The target was a DUF3253 domain-containing protein from Acetobacteraceae.

Target sequence: MTSPSNADLSAEILRLATEAGPGKSISPSDVAQALAPPNQETDEKELWRGLLNRVRKVALALQAEGRIDILRKGKPVPAEEVRGVIRLRIRETA

Starting minibinder sequence: SKEEKIEWLYDNLDKFDDVIDFIIEKTSVDEEEFKKLKKLGKEGSKFVKKHRKELEENEDLKSYIFAFEYFGDEFEEIYKEANQ

Co-folded model of the target and the binder:
């Protein structure tokens, strides 16, 4: 199984965040599950964990582009404060 | 109040964010830090189990349940991968 590209991850983040709307947020696991549903087999767990890592990195790029907010504890945070559990929210273009 | 309970949960979960980062980022850590993270992982799993009902009712907090239940037994494998 080939992994999704960074472009695939970016598109899926934007699709799900847009579908949720600016009043709600999604998690990195929502994005990863849409692309590769998790299971208990070791190979699938490693693939899925790798997707979570890449989703975080792609989300940082999208935030820098002004496309989304990354949230901690319900509040937008700058890139240097992104850690632990986060959520993603679509940002309306000004 | 519900808002005070949620803030209390966040305050108690803050120390476990290092475990979340370790799981997701594949951070390279020495053996001493790994032992600390493994202990925190066990503490985090117990905390999540004890407070599951309150955590799963909040979209932000329920991600801690997923992290500790899904990856809770992968610490040794994650450590080996991070230090290859």
């Amino acid at each position: 199984m080939t992994s999704p590209s960074n472009a695939d991850l970016s598109a899926e983040i934007l699709r799900l965040a847009t579908e949720a709307g600016p009043g709600k947020s999604i998690s990195p696991s929502d994005v990863a599950q849409a692309l590769a549903p998790p299971n208990q087999e070791t190979d699938e767990k490693e693939l899925w964990r790798g997707l979570l890592n890449r989703v975080r990195k792609v989300a940082l790029a999208l935030q820098a582009e002004g496309r989304i907010d990354i949230l901690r504890k319900g509040k937008p945070v700058p890139a240097e404060e992104v850690r632990g559990v986060i959520r993603l929210r679509i940002r309306e273009t000004a | 109040s519900k808002e005070e309970k949620i803030e209390w949960l966040y305050d108690n979960l803050d120390k476990f964010d290092d475990v979340i980062d370790f799981i997701i980022e594949k951070t390279s850590v020495d053996e001493e830090e790994f032992k600390k993270l493994k202990k925190l992982g066990k503490e985090g799993s117990k905390f999540v189990k004890k407070h599951r009902k309150e955590l799963e009712e909040n979209e932000d907090l329920k991600s801690y349940i997923f992290a500790f239940e899904y990856f809770g037994d992968e610490f040794e494998e994650i450590y080996k991968e991070a230090n290859q």

All structures and changes in binding described here were computed, not measured.

## Trial 1: positions 21 and 70

The model suggested that leucine in place of the binder's Asp21, with asparagine in place of Tyr70, left affinity far lower than before. Asp21 had formed a salt bridge with target Arg56 and a hydrogen bond to the target's Gly84 backbone, while Tyr70 had rested against target Lys45 and Trp48. The variant could not be placed reliably, and the starting design remained the running best.

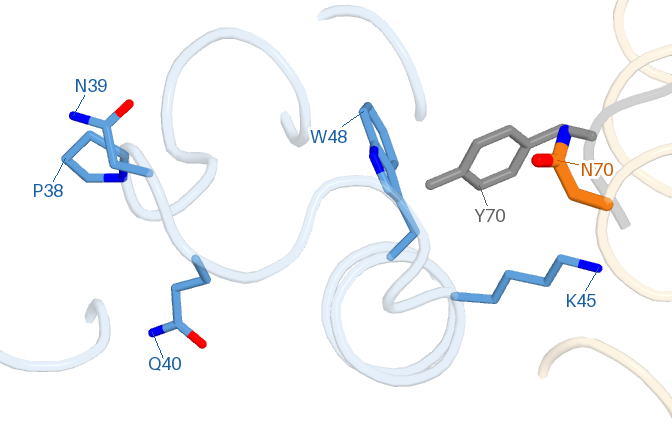
Asparagine (orange) in place of binder Tyr70 (gray), with target residues including Lys45 and Trp48 in blue. Each close-up shows one of several predicted models, with close polar atoms joined by dashes; the discussion ignores those that don't recur across predictions.

## Trial 2: positions 17 and 60

According to the model, tyrosine in place of Asp17 and glutamate in place of Asp60 likely diminished binding. Tyr17 touched target Arg83 but lacked the aspartate's salt bridges to target Arg72 and Arg83. Glu60 gained hydrogen bonds to the target backbone, although binder positions 59 and 60 both lost salt bridges to target Arg87. Poorer charge pairing was a plausible cause.

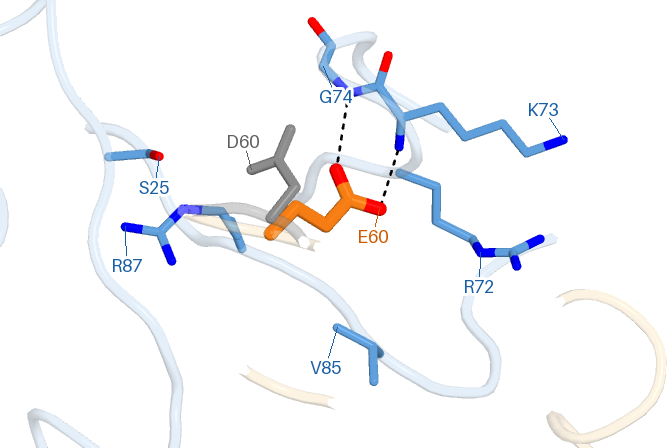
Glutamate in place of binder Asp60, with target Arg72, Lys73, Gly74 and Arg87.

## Trial 3: positions 63 and 71

Between the running best and a variant with leucine in place of Ser63 and arginine in place of Phe71, the better predicted binder was the running best, by far. Ser63 had lain against target Val85, and Phe71 against target Trp48, Arg49 and Leu52. No dependable complex emerged, so crowding by leucine and repulsion between the arginines remained conjectures.

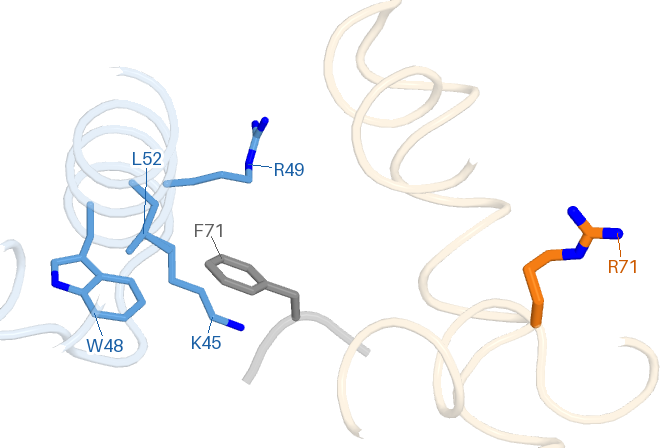
Arginine in place of binder Phe71, overlaid on the earlier design's pose, with target Trp48, Arg49 and Leu52.

## Trial 4: positions 23 and 60

Taken together, aspartate in place of Ile23 and glutamate in place of Asp60 appeared binding-neutral in the model. Asp23 paired with target Arg49, and Glu60 traded the salt bridge with target Arg87 for a hydrogen bond to the target's Gly74 backbone. Binder Phe71 lost contact with target Arg49 and Leu52. Gains and losses may have cancelled, and neither mutation was kept.

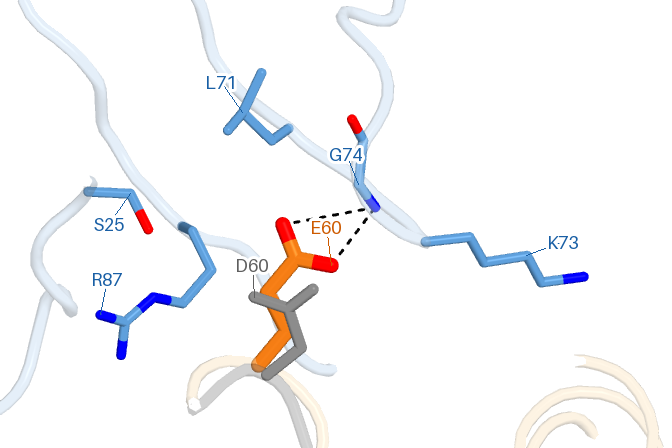
Glutamate in place of binder Asp60, with target Lys73, Gly74 and Arg87.

## Trial 5: positions 63 and 78

The model suggested that leucine in place of Ser63, with tyrosine in place of Ile78, lowered affinity greatly. The original residues had contacted target Val85 and Arg49, respectively; the variant's placement was uncertain. A second large drop involving Leu63 hinted at limited room there, although neither trial isolated that mutation.

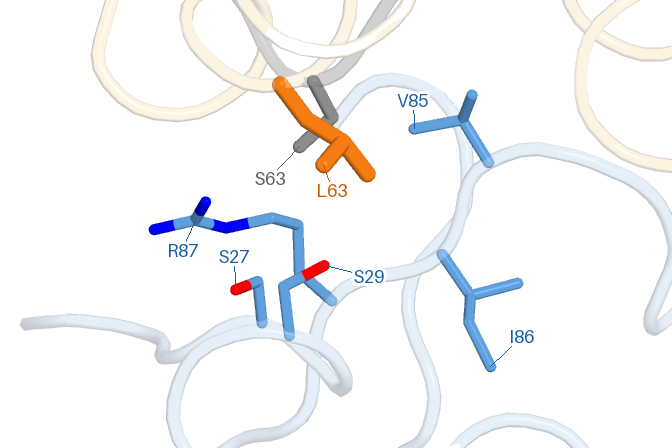
Leucine in place of binder Ser63, with target Ser27, Ser29 and Val85.

## Trial 6: positions 26 and 81

By the model's account, valine in place of Lys26 and tyrosine in place of Glu81 likely weakened binding severely. The pair removed like-charge encounters between binder Lys26 and target Arg49 and between binder Glu81 and target Glu46, but also Glu81's salt bridge to Arg49. Without a reliable structure, the size of the drop went unexplained.

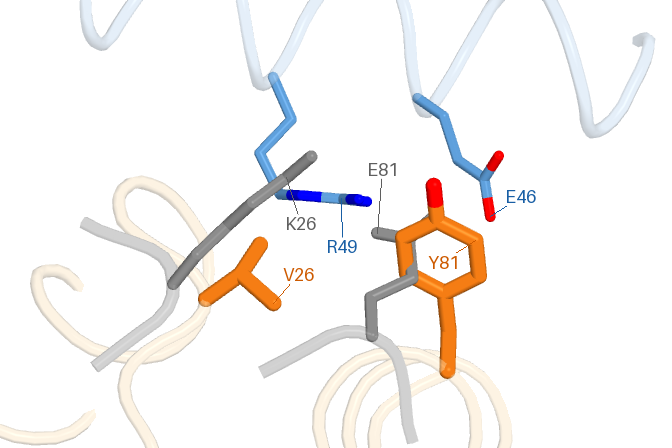
Tyrosine in place of binder Glu81 and valine in place of Lys26, with target Glu46 and Arg49.

## Trial 7: positions 17 and 70

Of the running best and a variant with glycine in place of Asp17 and phenylalanine in place of Tyr70, the running best was predicted to bind better. Glycine, which also tends to destabilize helices, gave up the salt bridges to target Arg72 and Arg83. Phe70 still touched target Lys45 but lost the hydrogen bond to it and the contact with target Trp48. Either mutation could have contributed.

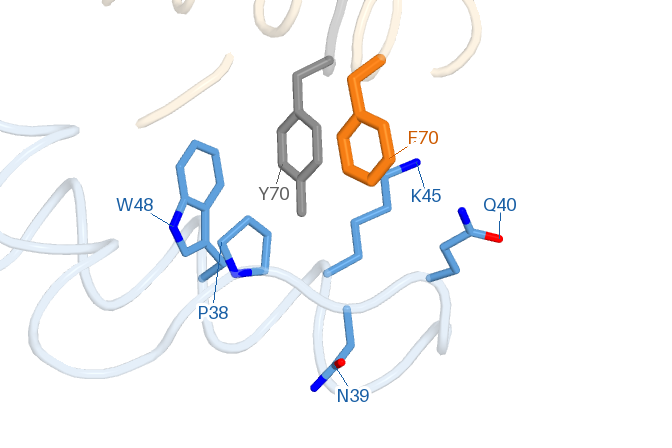
Phenylalanine in place of binder Tyr70, with target Lys45 and Trp48.

## Trial 8: positions 24 and 63

As a pair, methionine in place of Ile24 and isoleucine in place of Ser63 appeared to disfavor modelled binding. Ile24 had contacted target Leu52 and Asn53, whereas Met24 reached only Leu52, which binder Phe71 no longer touched. Ile63 met target Val85 just as serine had, so its added bulk brought no new partner.

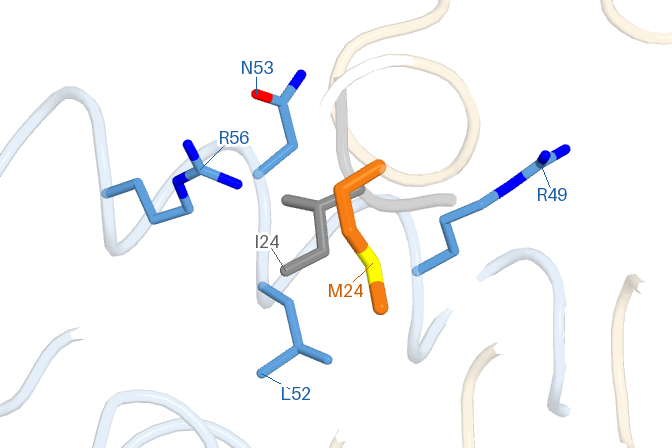
Methionine in place of binder Ile24, with target Leu52, Asn53 and Arg56.

## Trial 9: positions 66 and 71

The model suggested that methionine in place of Phe66, with valine in place of Phe71, left affinity about where it was. Met66 kept contact with target Trp48 but not Ser29, and Val71 made no lasting target contact, while binder Ile23 settled against target Arg49. Neither aromatic ring therefore seemed essential. The running best was unchanged.

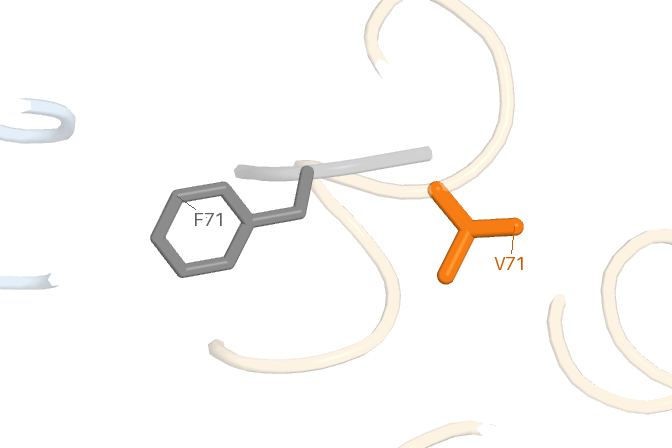
Valine in place of binder Phe71, with the old binder overlaid on the new pose and no target residue near enough to draw.

## Trial 10: positions 60 and 81

According to the model, valine in place of Asp60 and isoleucine in place of Glu81 likely reduced binding. The two acids had formed salt bridges with target Arg87 and Arg49, respectively. Val60 touched only target Lys73, and Ile81 found no consistent partner. Nonpolar side chains were probably poor substitutes opposite these arginines.

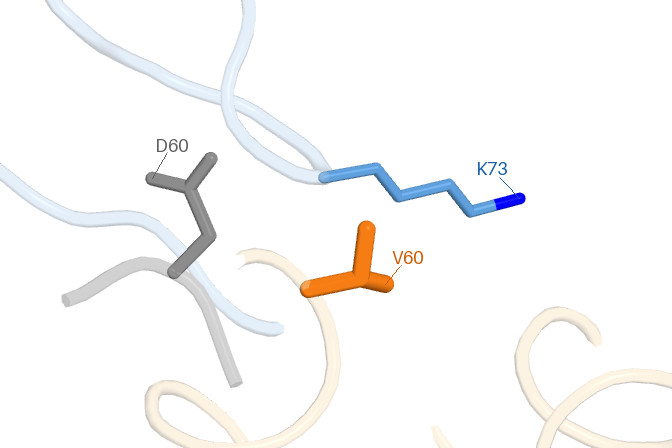
Valine in place of binder Asp60, with target Lys73 and the old binder overlaid on the new pose.

## Trial 11: positions 21 and 26

Between the running best and a variant with histidine in place of Asp21 and glutamate in place of Lys26, the prediction strongly favored the running best. The variant lacked the carboxylate that had paired with target Arg56, and it adopted no well-defined binding mode. Positions 21 and 26 had each featured in an earlier large drop, so either could have been responsible.

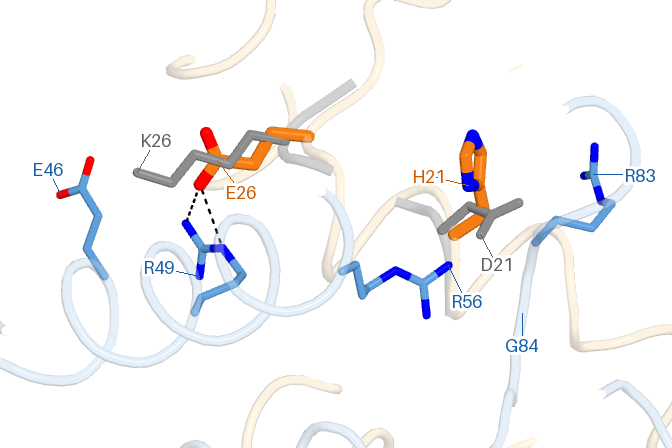
Histidine in place of binder Asp21 and glutamate in place of Lys26, with target Arg49, Arg56, Arg83 and Gly84.

## Trial 12: positions 14 and 77

Taken together, tyrosine in place of Asp14 and lysine in place of Glu77 appeared neutral for predicted binding. Asp14 had paired with target Arg72 and Lys73, whereas Tyr14 merely grazed Arg72; position 77 held no stable contact either way. Those salt bridges seemed dispensable, or were offset by a new contact between binder Ile24 and target Arg56. The mutations were not retained.

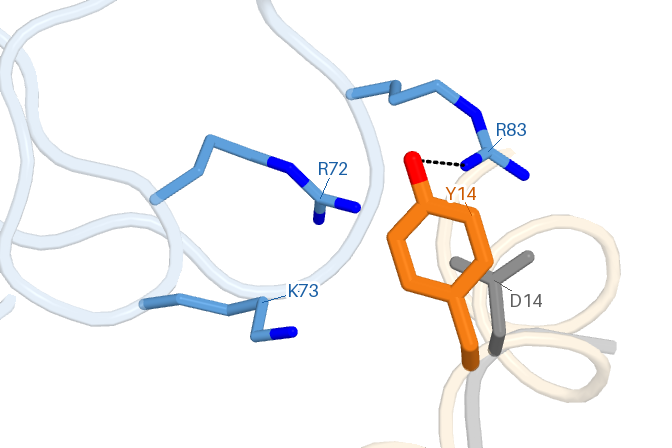
Tyrosine in place of binder Asp14, with target Arg72, Lys73 and Arg83.

## Trial 13: positions 13 and 70

The model suggested that lysine in place of Leu13, with histidine in place of Tyr70, left affinity lower. Neither residue at position 13 engaged the target steadily. His70 kept the backbone hydrogen bond to target Lys45 but not tyrosine's packing against target Lys45 and Trp48. That loss may have mattered, as may the broken salt bridge between binder Asp60 and target Arg87.

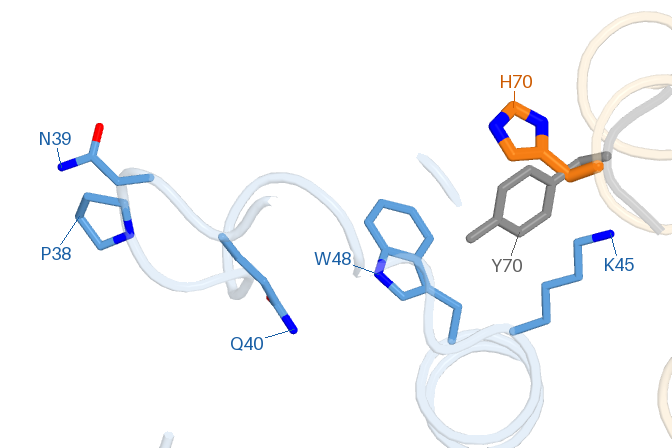
Histidine in place of binder Tyr70, with target Lys45 and Trp48.

## Trial 14: positions 10 and 64

By the model's account, glutamate in place of Tyr10 and isoleucine in place of Tyr64 likely diminished binding. Both positions kept their target partners, Lys73 and Val85 respectively, so their own contacts did not explain the result. Losses elsewhere included those of binder Ile24 with target Leu52 and binder Ser63 with target Val85.

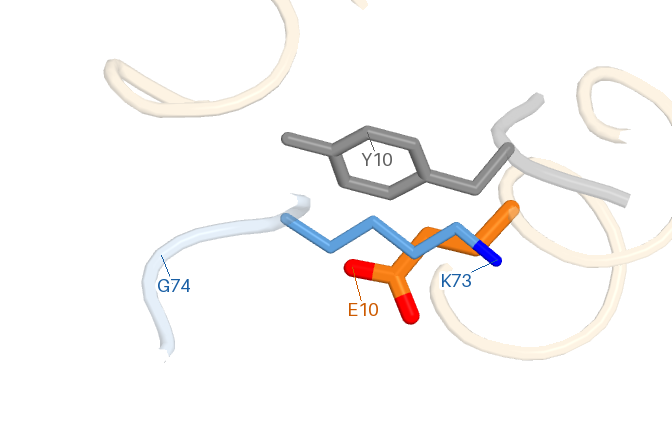
Glutamate in place of binder Tyr10, with target Lys73 and Gly74.

## Trial 15: positions 60 and 66

Of the running best and a variant with glutamate in place of both Asp60 and Phe66, the better predicted binder was the variant, which became the running best. The longer Glu60 gave up the salt bridge to target Arg87 but hydrogen-bonded to the backbone of target Lys73 and Gly74. Where phenylalanine had leaned on target Ser29 and Trp48, Glu66 hydrogen-bonded to Ser29 and, through its backbone, to target Arg49. Glu60 had brought no net gain in earlier pairings, which pointed tentatively to Glu66 or the combination.

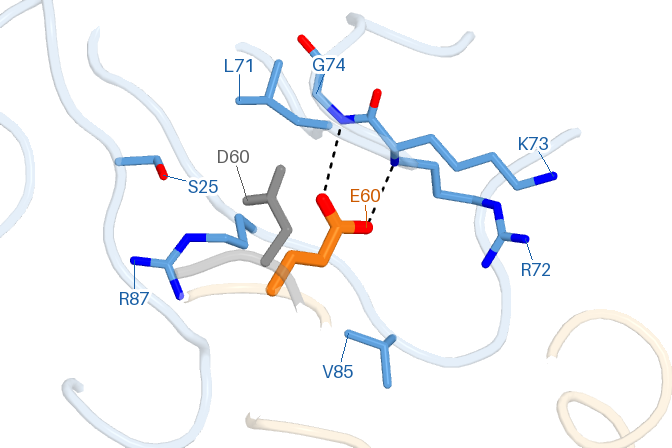
Glutamate in place of binder Asp60, with target Arg72, Lys73, Gly74 and Arg87.

## Trial 16: positions 14 and 20

As a pair, proline in place of Asp14 and leucine in place of Ile20 appeared to disfavor modelled binding strongly. Leu20 preserved the contact with target Gly84, while Pro14 lost the salt bridges to target Arg72 and Lys73. Because losing those bridges had been tolerated with tyrosine, distortion of the binder's first helix by proline was a likelier cause, though Leu20 could not be excluded.

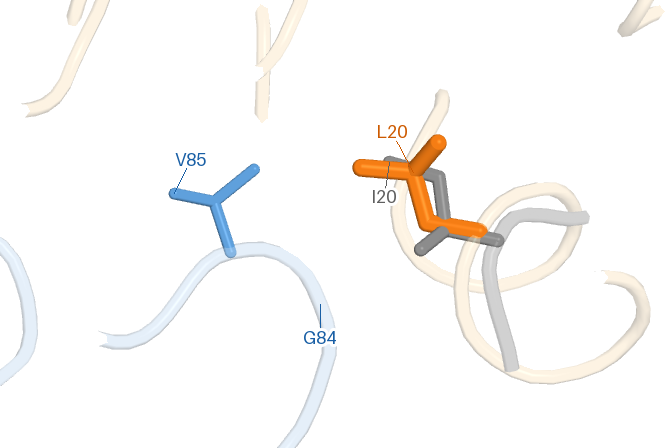
Leucine in place of binder Ile20, with target Gly84 and Val85.

## Trial 17: positions 26 and 70

The model suggested that arginine in place of Lys26, with methionine in place of Tyr70, left affinity far higher, and both were kept. In the running best, Lys26 had lacked a stable partner, and Tyr70 had contacted target Glu46 and Arg49. Arg26 only brushed target Arg49 and Gly50, whereas Met70 lay against target Arg49 and Leu52, and binder Asp73 gained a salt bridge to Arg49. Flexible, nonpolar methionine may have fitted this patch better, but its effect was not isolated.

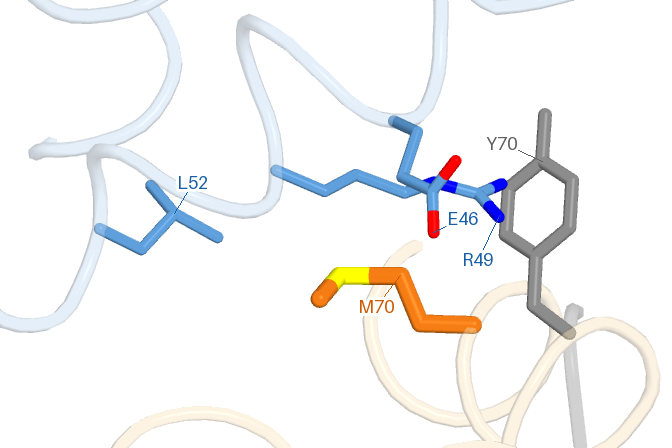
Methionine in place of binder Tyr70, with target Glu46, Arg49 and Leu52.

## The resulting design and the target's preferences

The overall best design came from trial 17, carried Arg26, Glu60, Glu66 and Met70, and was predicted to bind far better than the start, with a confidently modelled interface.

Final sequence: SKEEKIEWLYDNLDKFDDVIDFIIERTSVDEEEFKKLKKLGKEGSKFVKKHRKELEENEELKSYIEAFEMFGDEFEEIYKEANQ

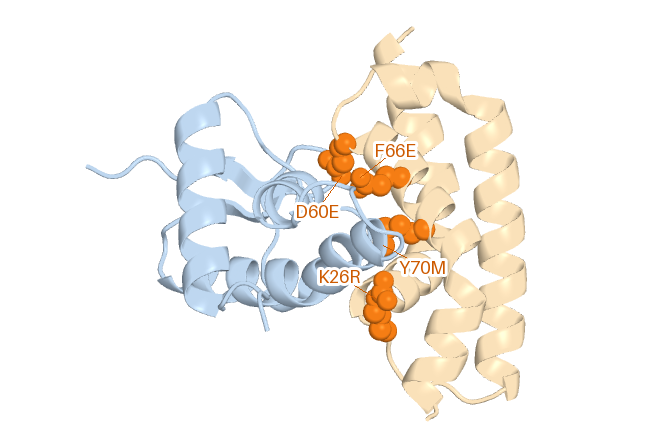
The final complex, with the target pale blue, the binder pale orange and the mutated side chains as orange spheres.

The predictions favored an acidic binder face against this arginine-rich site. On the binder's first helix, Asp17, Asp18, Asp21 and Glu25 paired with target Arg56, Arg72 and Arg83. On its third, Asp73 and Glu74 paired with target Arg49, while glutamates at 60 and 66 hydrogen-bonded to the target's Lys73–Gly74 backbone and Ser29. Packing came from binder Tyr10 on target Lys73, binder Ile20, Ser63 and Tyr64 on the target's Gly84–Val85 loop, and nonpolar binder Ile24 and Met70 around target Leu52.

Although mutations were tested only in pairs, the predictions argued against removing the binder's acids at 17, 21 or 60, enlarging Ser63, losing the positive charge at 26, or placing proline in the first helix. At position 70, they favored the variant carrying methionine and disfavored those carrying asparagine, histidine or phenylalanine.